# Single-residue swaps in a minibinder against a TfoX N-terminal domain-containing protein

The target was a TfoX N-terminal domain-containing protein from *Sporolactobacillus*.

Target sequence: MDWEKADRNLGEYLGTLVADYACKKKLMFGAAVYFVNDNMWTGVKGKIVFLRLSENDRLTIQTESDEIRPFEPAPGRFMKEYVEVPESKLADDAFARKWLDISYSYVKSLPPKVKKEKKAPSKSKKQN

Starting binder sequence: NKEDERVEKLYKFLKKFADENDEEEVAELLEKIRKKYPKNKKVYDVLWAVPAYAVAPEQVIDVQ

Predicted structure:
Amino acid sequence: MDWEKADRNLGEYLGTLVADYACKKKLMFGAAVYFVNDNMWTGVKGKIVFLRLSENDRLTIQTESDEIRPFEPAPGRFMKEYVEVPESKLADDAFARKWLDISYSYVKSLPPKVKKEKKAPSKSKKQN
Amino acid sequence: NKEDERVEKLYKFLKKFADENDEEEVAELLEKIRKKYPKNKKVYDVLWAVPAYAVAPEQVIDVQ
Repeated sequence: MDWEKADRNLGEYLGTLVADYACKKKLMFGAAVYFVNDNMWTGVKGKIVFLRLSENDRLTIQTESDEIRPFEPAPGRFMKEYVEVPESKLADDAFARKWLDISYSYVKSLPPKVKKEKKAPSKSKKQN
Repeated sequence: NKEDERVEKLYKFLKKFADENDEEEVAELLEKIRKKYPKNKKVYDVLWAVPAYAVAPEQVIDVQ
């Protein structure tokens, strides 16, 4: 039995919540992950949704709910600006819409992530 | 141990691959490896961590 597979129903639900936002969906390791100007915003890992927030907003959300924890994609490896949000908290529509809005505004305010030029020697040398 | 060494080599390879290829190509390769090793937790953790760390390396915090 595979562990850590992204929950399909959670992915579909997150998709409905973010449908009206300007973002790009990618499948990362079989999970829906959403980007805003190439900055990673939110997505599904296993049975949780990770969500990027400013430092102050991370403190606020964790004060409002003891179910919110720092995002730890692998044991001992955290992503500092992200929290894990369980499905039960996302099922609260008012909570989910509030915090997705706050998160989106933060990520949209970030400088666009500059895509690093890949050193692919076979193709880029033939331009001009 | 030898498994840990193999997993670390896999991580270094995948990190380099992610530096040289588009995120979509990286995601495709990671999924192929996951299907080959579906029950290996250490492999799975590396596979999930690579794309997240590749897109936001400044976000990574390792706790020993």

All structures and outcomes below were computed, and none has been tested experimentally.

## Helix 3 and the polar positions between helices 1 and 2

In the first step, swapping binder tyrosine 44 to histidine pushed predicted binding downward. Tyr44, in helix 3, had rested against target Trp3, Glu4 and Phe29 and hydrogen-bonded to the Glu4 backbone. The variant could not be placed reliably, perhaps because the smaller, more polar ring suited this aromatic patch poorly.

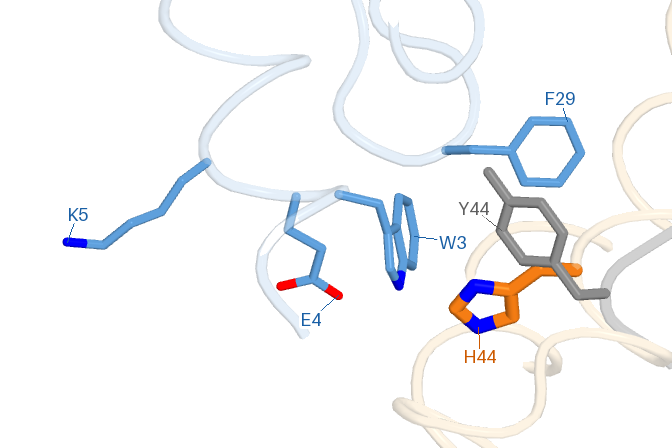
Tyrosine 44 to histidine near target Trp3, Glu4 and Phe29, with the old side chain gray, the new one orange and target residues blue. Only one of the repeated predictions is pictured each time, with dashes for its possible hydrogen bonds; only those that persist from model to model count as bonds in the text.

Swapping aspartate 19 to asparagine left the binder predicted to stick about as tightly as before. Asp19, in helix 1, had only grazed target Lys118, and Asn19 made no lasting contact, so the charge appeared dispensable.

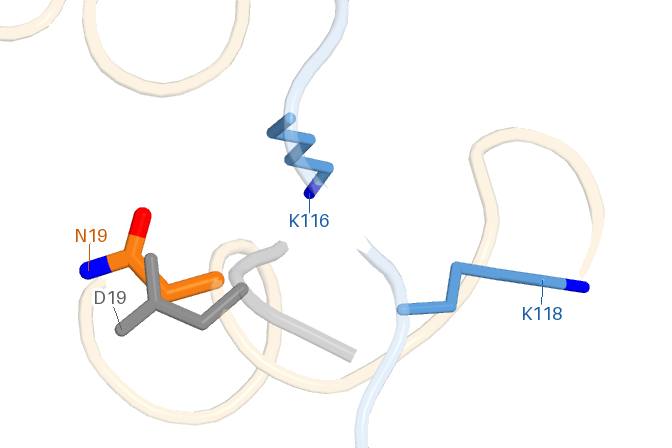
Aspartate 19 to asparagine, with target Lys116 and Lys118.

With aspartate 19 to glutamate, predicted binding was preserved. The longer acid also found no stable partner, consistent with a peripheral position. Asp19 was retained.

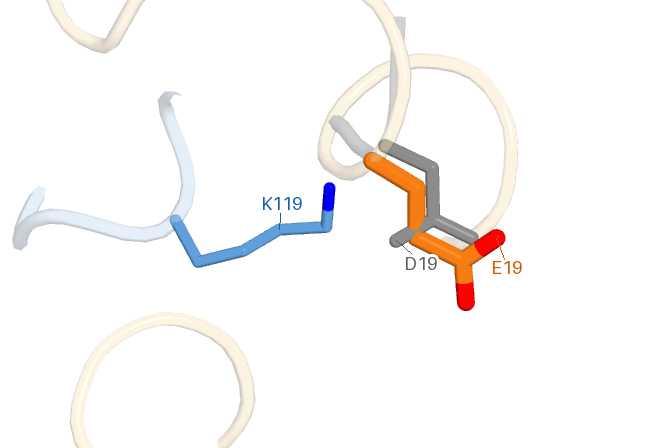
Aspartate 19 to glutamate near target Lys119, with the old binder laid onto the new pose.

For the asparagine 21 to glutamine variant, predicted affinity fell relative to the current lead. Asn21, in the loop after helix 1, had merely brushed target Lys118, which does not explain why the variant's placement became uncertain.

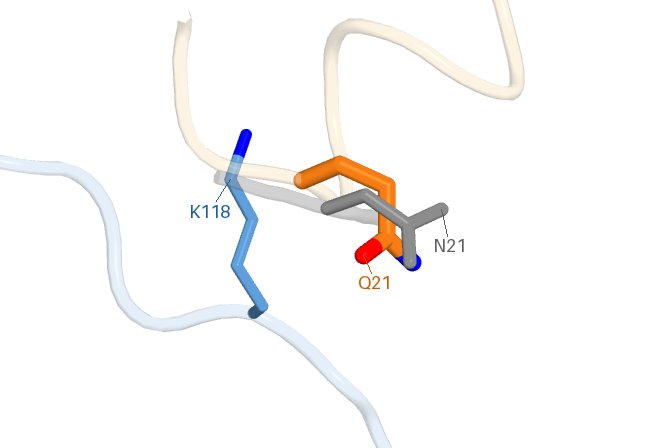
Asparagine 21 to glutamine near target Lys118, with the variant laid onto the earlier pose.

The glutamate 23 to aspartate variant was predicted to be an impaired binder. Glu23, in helix 2, had formed a salt bridge with target Lys26. No dependable pose emerged with the shorter acid, suggesting that reach mattered as well as charge.

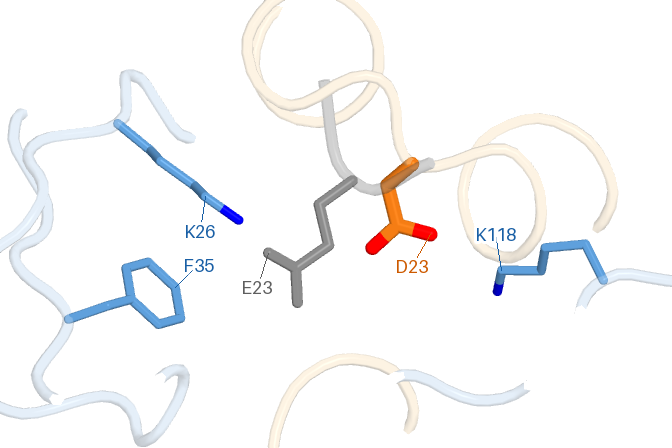
Glutamate 23 to aspartate near target Lys26, Phe35 and Lys118, with the variant laid onto the earlier pose.

## The middle of helix 3 and the flanking positions

Swapping alanine 52 to phenylalanine was predicted to strengthen binding greatly. Ala52, in helix 3, had touched only target Met79. Phe52 kept that contact and reached Met28, Met40, Lys45, Phe50, Phe71 and Pro73, apparently filling a largely hydrophobic pocket that a methyl group could not.

The binder also shifted. Its Arg34 left target Phe29 for Trp3 and the Met1 backbone, and its Glu31 gained a hydrogen bond to Trp3, while its Lys41 lost contact with that tryptophan. This variant became the current lead, and Phe52 was carried forward.

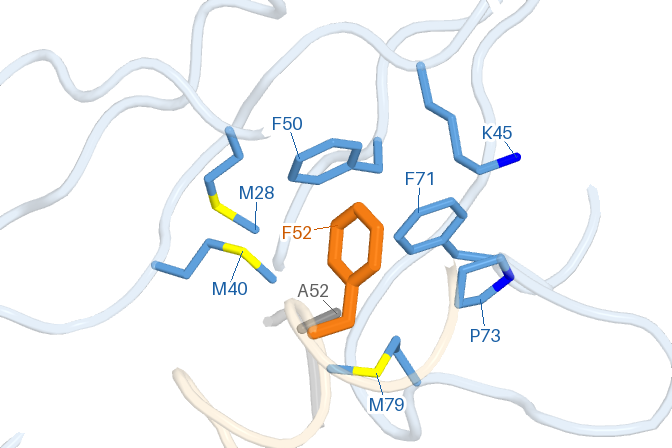
Alanine 52 to phenylalanine among target Met28, Met40, Lys45, Phe50, Phe71, Pro73 and Met79.

In the next step, tyrosine 11 to histidine drove predicted binding sharply downward. Both rings lay against target Arg77 from helix 1, although tyrosine may be the better partner for a guanidinium group. Binder Glu31 and Arg34 also lost polar contacts with the target's N-terminus, so the cause may not have been local.

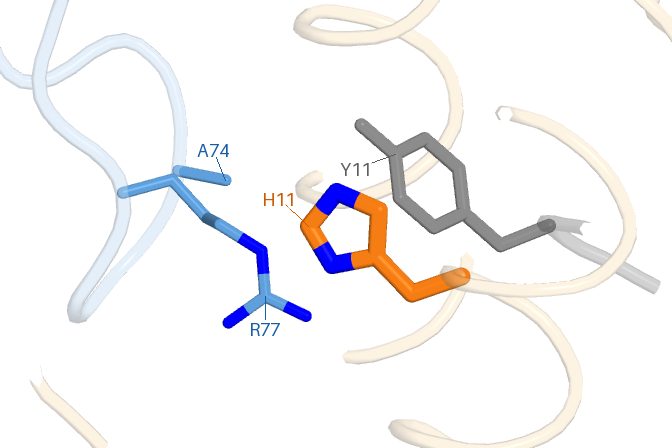
Tyrosine 11 to histidine, with target Ala74 and Arg77.

Swapping arginine 34 to lysine made the modelled binder stick less tightly. From helix 2, Arg34 had hydrogen-bonded to the target's Met1 backbone, paired with Asp2 and lain against Trp3. Lys34 only skimmed Phe29. Positive charge alone evidently could not replace the flat guanidinium group, which can pack and donate hydrogen bonds at once.

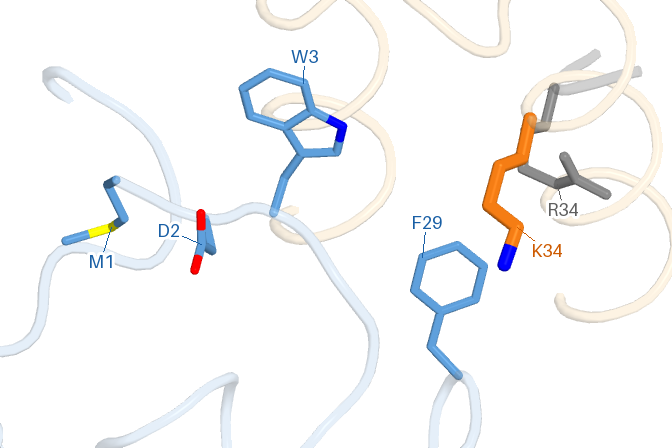
Arginine 34 to lysine, with target Met1, Asp2, Trp3 and Phe29.

With glutamate 58 to arginine, predicted binding was severely impaired. Glu58, in the loop after helix 3, had formed a salt bridge with target Lys113. The variant had no trustworthy placement, plausibly because the swap removed that pairing and brought like charges together.

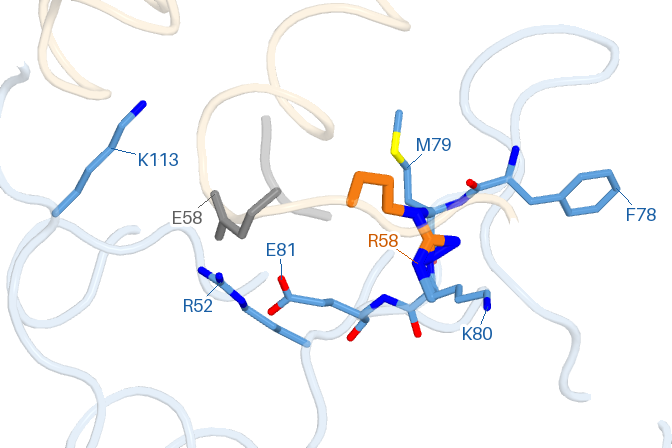
Glutamate 58 to arginine, with target Arg52, Lys80, Glu81 and Lys113.

## The first half of helix 3

For the lysine 41 to isoleucine variant, predicted affinity fell steeply. Lys41 had packed against target Met1, whereas Ile41 held no consistent contact, and binder Glu31 and Arg34 lost bonds to the target's N-terminus. A shorter, branched side chain may have been unable to support this arrangement.

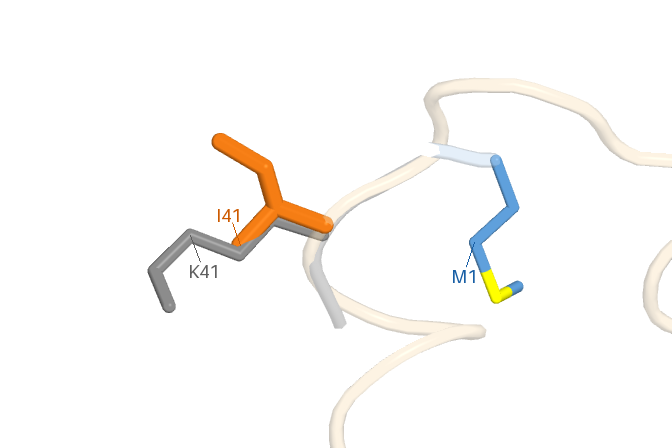
Lysine 41 to isoleucine, with target Met1.

The valine 46 to alanine variant was predicted to be a much poorer binder. Val46 had made only glancing contact with target Arg77, and Ala46 made none that persisted. So small a loss does not explain the result, although several bonds to the target's N-terminus disappeared too.

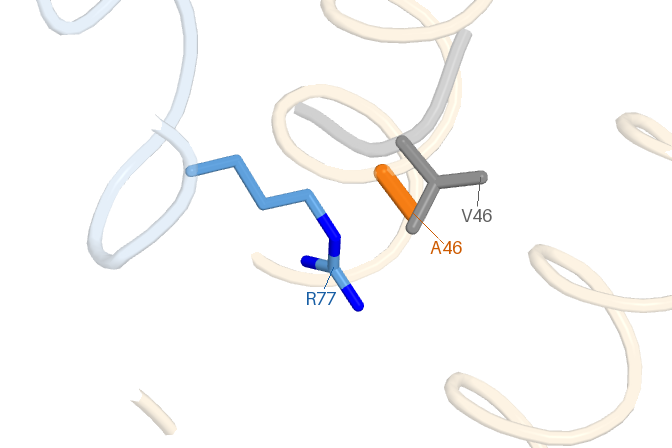
Valine 46 to alanine, with target Arg77.

Swapping tyrosine 44 to phenylalanine was predicted to weaken binding. In the current lead, Tyr44 packed against target Met1 and Trp3 and hydrogen-bonded to the backbone of Asp2 and Glu4. Phe44 lay against Trp3 and Glu4 but, lacking a hydroxyl, made neither bond. Together with the histidine result, this suggested that the position benefited from both a large ring and a polar tip.

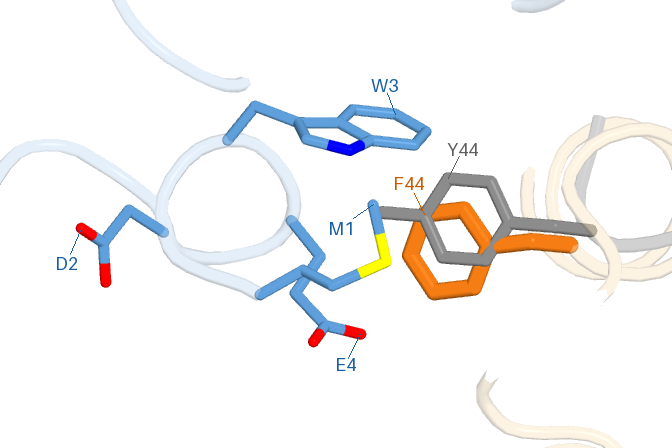
Tyrosine 44 to phenylalanine, with target Met1, Asp2, Trp3 and Glu4.

## The C-terminal loop and strand, and the face of helix 3

Swapping glutamate 58 to isoleucine sent predicted binding far downward. As with arginine, the complex could not be modelled with confidence. Since a neutral residue was also costly, repulsion could not be the whole explanation, and loss of the salt bridge to target Lys113 was the likely common cause.

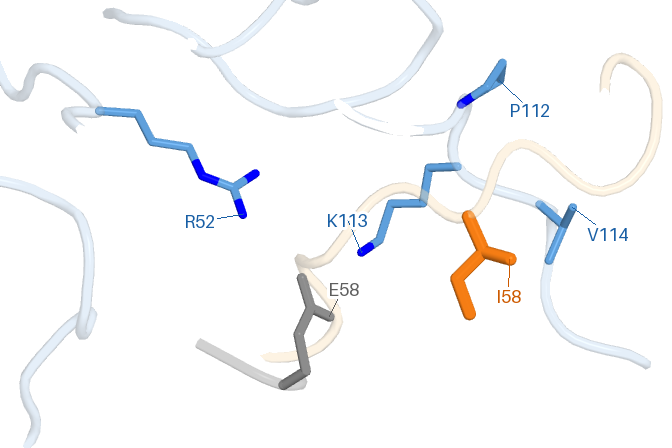
Glutamate 58 to isoleucine near target Arg52 and Lys113, with the variant laid onto the earlier pose.

Changing isoleucine 61 to glutamate left the binder predicted to stick far less tightly. Both residues, in the binder's short strand, made a backbone hydrogen bond with target Phe78 and packed against Lys80, so their own contacts do not account for the drop. Neighbouring binder Val60 lost target Met79, and glutamate's lower strand propensity may have contributed.

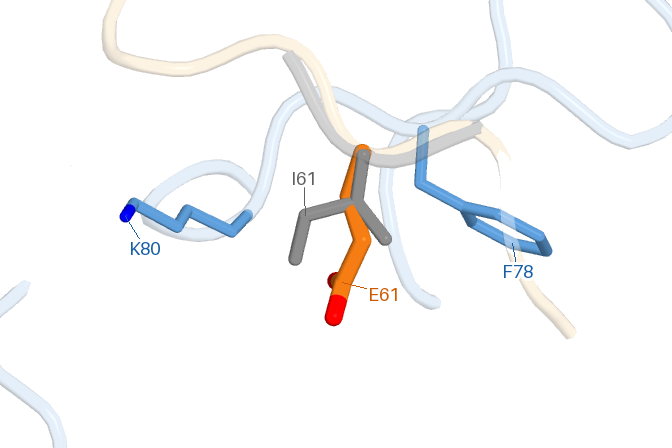
Isoleucine 61 to glutamate, with target Phe78 and Lys80.

With phenylalanine 52 to valine, predicted binding was greatly impaired. Val52 still touched target Met28, Met40 and Met79 but lost Lys45, Phe50, Phe71 and Pro73, and the binder moved. Like alanine, valine seemed too small to reach the aromatic side of the pocket.

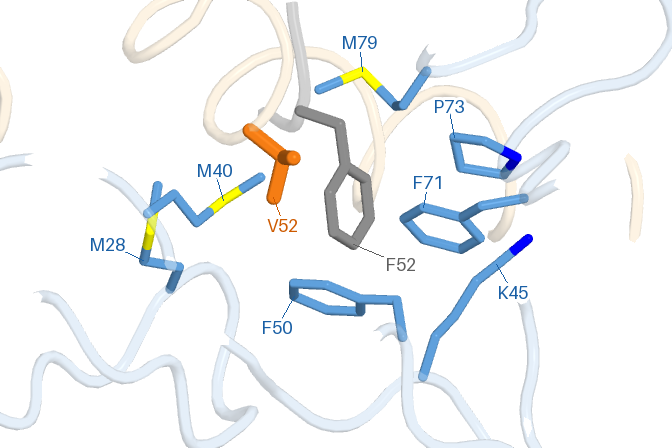
Phenylalanine 52 to valine among target Met28, Met40, Phe50, Phe71, Pro73 and Met79.

For the valine 55 to alanine variant, predicted affinity dropped markedly. Val55, late in helix 3, had packed against target Met28, Phe35 and Met40, and Ala55 kept only Phe35. Binder Phe52 and Val60 also lost target Met79, suggesting that the smaller side chain loosened the surrounding hydrophobic packing.

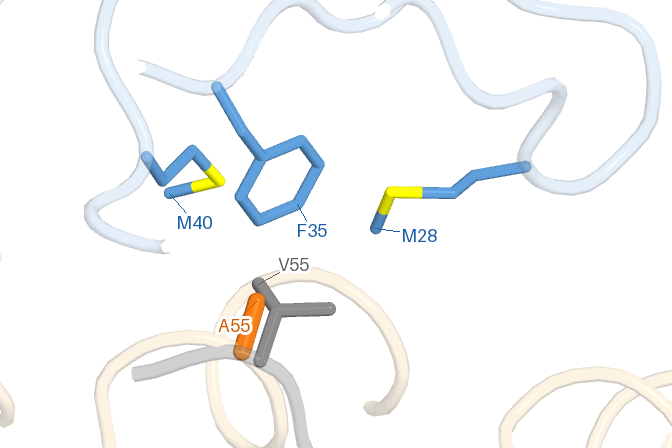
Valine 55 to alanine, with target Met28, Phe35 and Met40.

The glutamine 59 to asparagine variant was predicted to be a far weaker binder. Gln59, in the loop before the strand, had hydrogen-bonded to the backbone of target Lys80 and Glu81 and packed against Glu81 and Tyr82. Asn59 scarcely reached Lys80. The pose changed, breaking the salt bridges from binder Glu8 and Glu23 to target Arg77 and Lys26. The shorter amide probably could not anchor the loop.

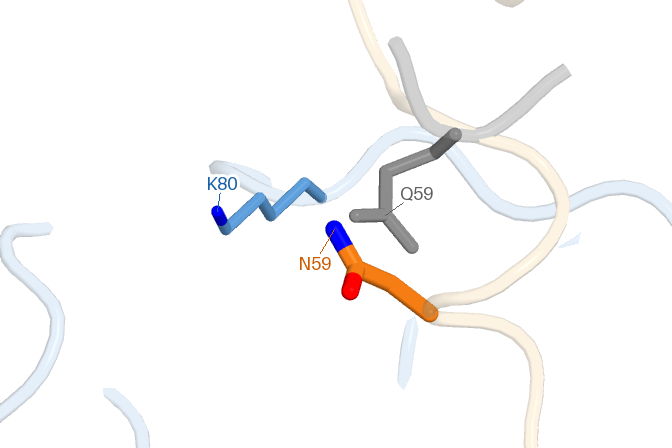
Glutamine 59 to asparagine near target Lys80, with the old binder laid onto the new pose.

## Positions on helices 1 and 3

Swapping glutamate 20 to lysine was predicted to weaken binding substantially. Glu20, in helix 1, had lightly touched target Lys118 and Lys119, and Lys20 still grazed Lys118. Repulsion from this lysine-rich tail is a plausible cause, though such faint contacts leave it uncertain. Binder Tyr44 also lost its contacts with target Met1 and Asp2.

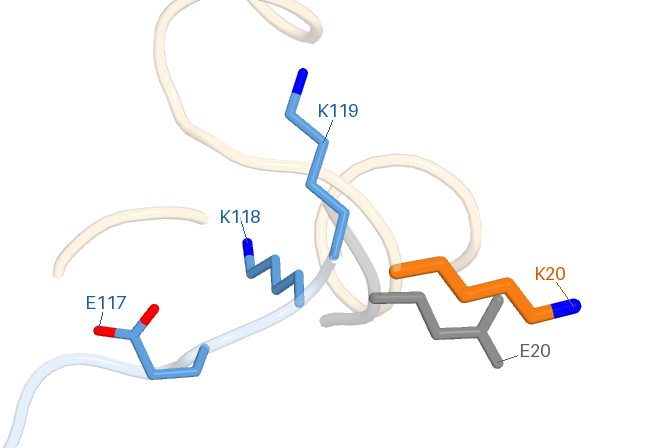
Glutamate 20 to lysine, with target Glu117, Lys118 and Lys119.

Swapping proline 51 to tyrosine pushed predicted binding upward. In the current lead, Pro51 of helix 3 had rested on target Phe29, whereas Tyr51 packed against Met28 and Val33. The larger ring probably covered this hydrophobic strand surface better, and removing proline may have eased strain in the helix.

The binder shifted again, with its Glu31 leaving target Trp3 to pack against Met28 and Phe29 and hydrogen-bond to the Phe29 backbone. Binder Arg34 and Pro38 gave up their bonds to target Met1, so these were apparently not essential. Tyr51 was kept.

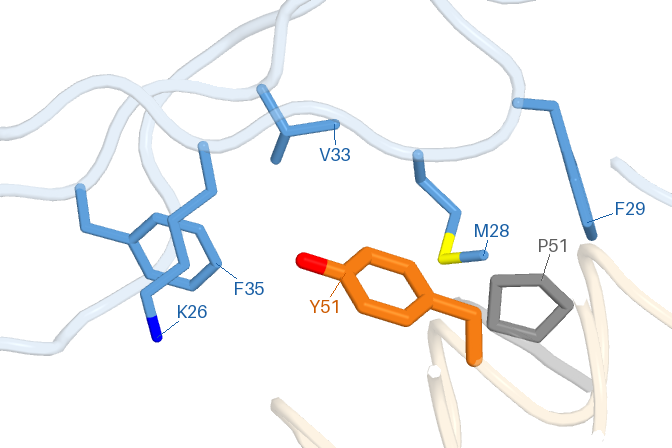
Proline 51 to tyrosine, with target Met28, Phe29, Val33 and Phe35.

## The complete interface

The best design combined alanine 52 to phenylalanine with proline 51 to tyrosine. It was predicted to bind far better than the starting binder, and its interface was modelled with confidence.

Final binder sequence: NKEDERVEKLYKFLKKFADENDEEEVAELLEKIRKKYPKNKKVYDVLWAVYFYAVAPEQVIDVQ

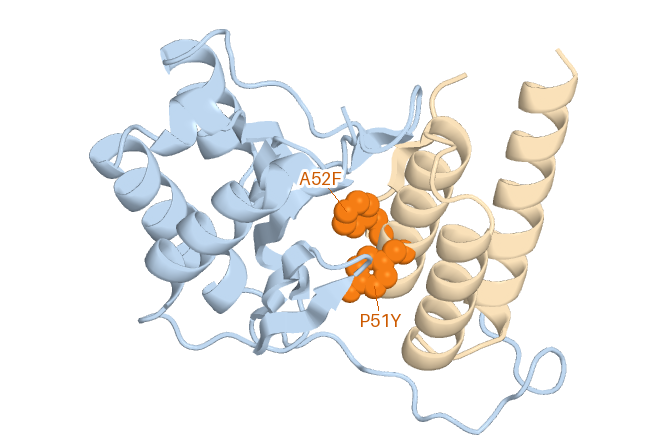
The final complex, with the target pale blue, the binder pale orange and the side chains that differ from the start as orange spheres.

The predictions favored large hydrophobic side chains along helix 3. Binder Phe52 filled the pocket formed by target Met40, Phe50, Phe71, Pro73 and Met79, while Tyr51 covered Met28 and Val33, and Val55 met Phe35. Binder Trp48, which was never swapped, spanned target Met28, Phe29, Ala31, Val33 and Lys45. Near target Trp3 and Phe29, the preferred binder residues were Arg34, Lys41 and Tyr44, although they were tested only in earlier poses.

At the edges, the predictions favored glutamates at binder positions 23 and 58, opposite target Lys26 and Lys113, and tyrosine at 11 against Arg77. Glutamine at 59 and isoleucine at 61 suited the segment that paired with the target's backbone from Gly76 to Glu81. Binder position 19 tolerated both conservative swaps.

The changes to avoid, by these predictions, were smaller side chains at binder positions 46, 52 and 55, shorter polar ones at 23 and 59, a longer amide at 21, an acid at 61, loss of the acid at 58, and a positive charge at 20 beside the target's lysine-rich tail.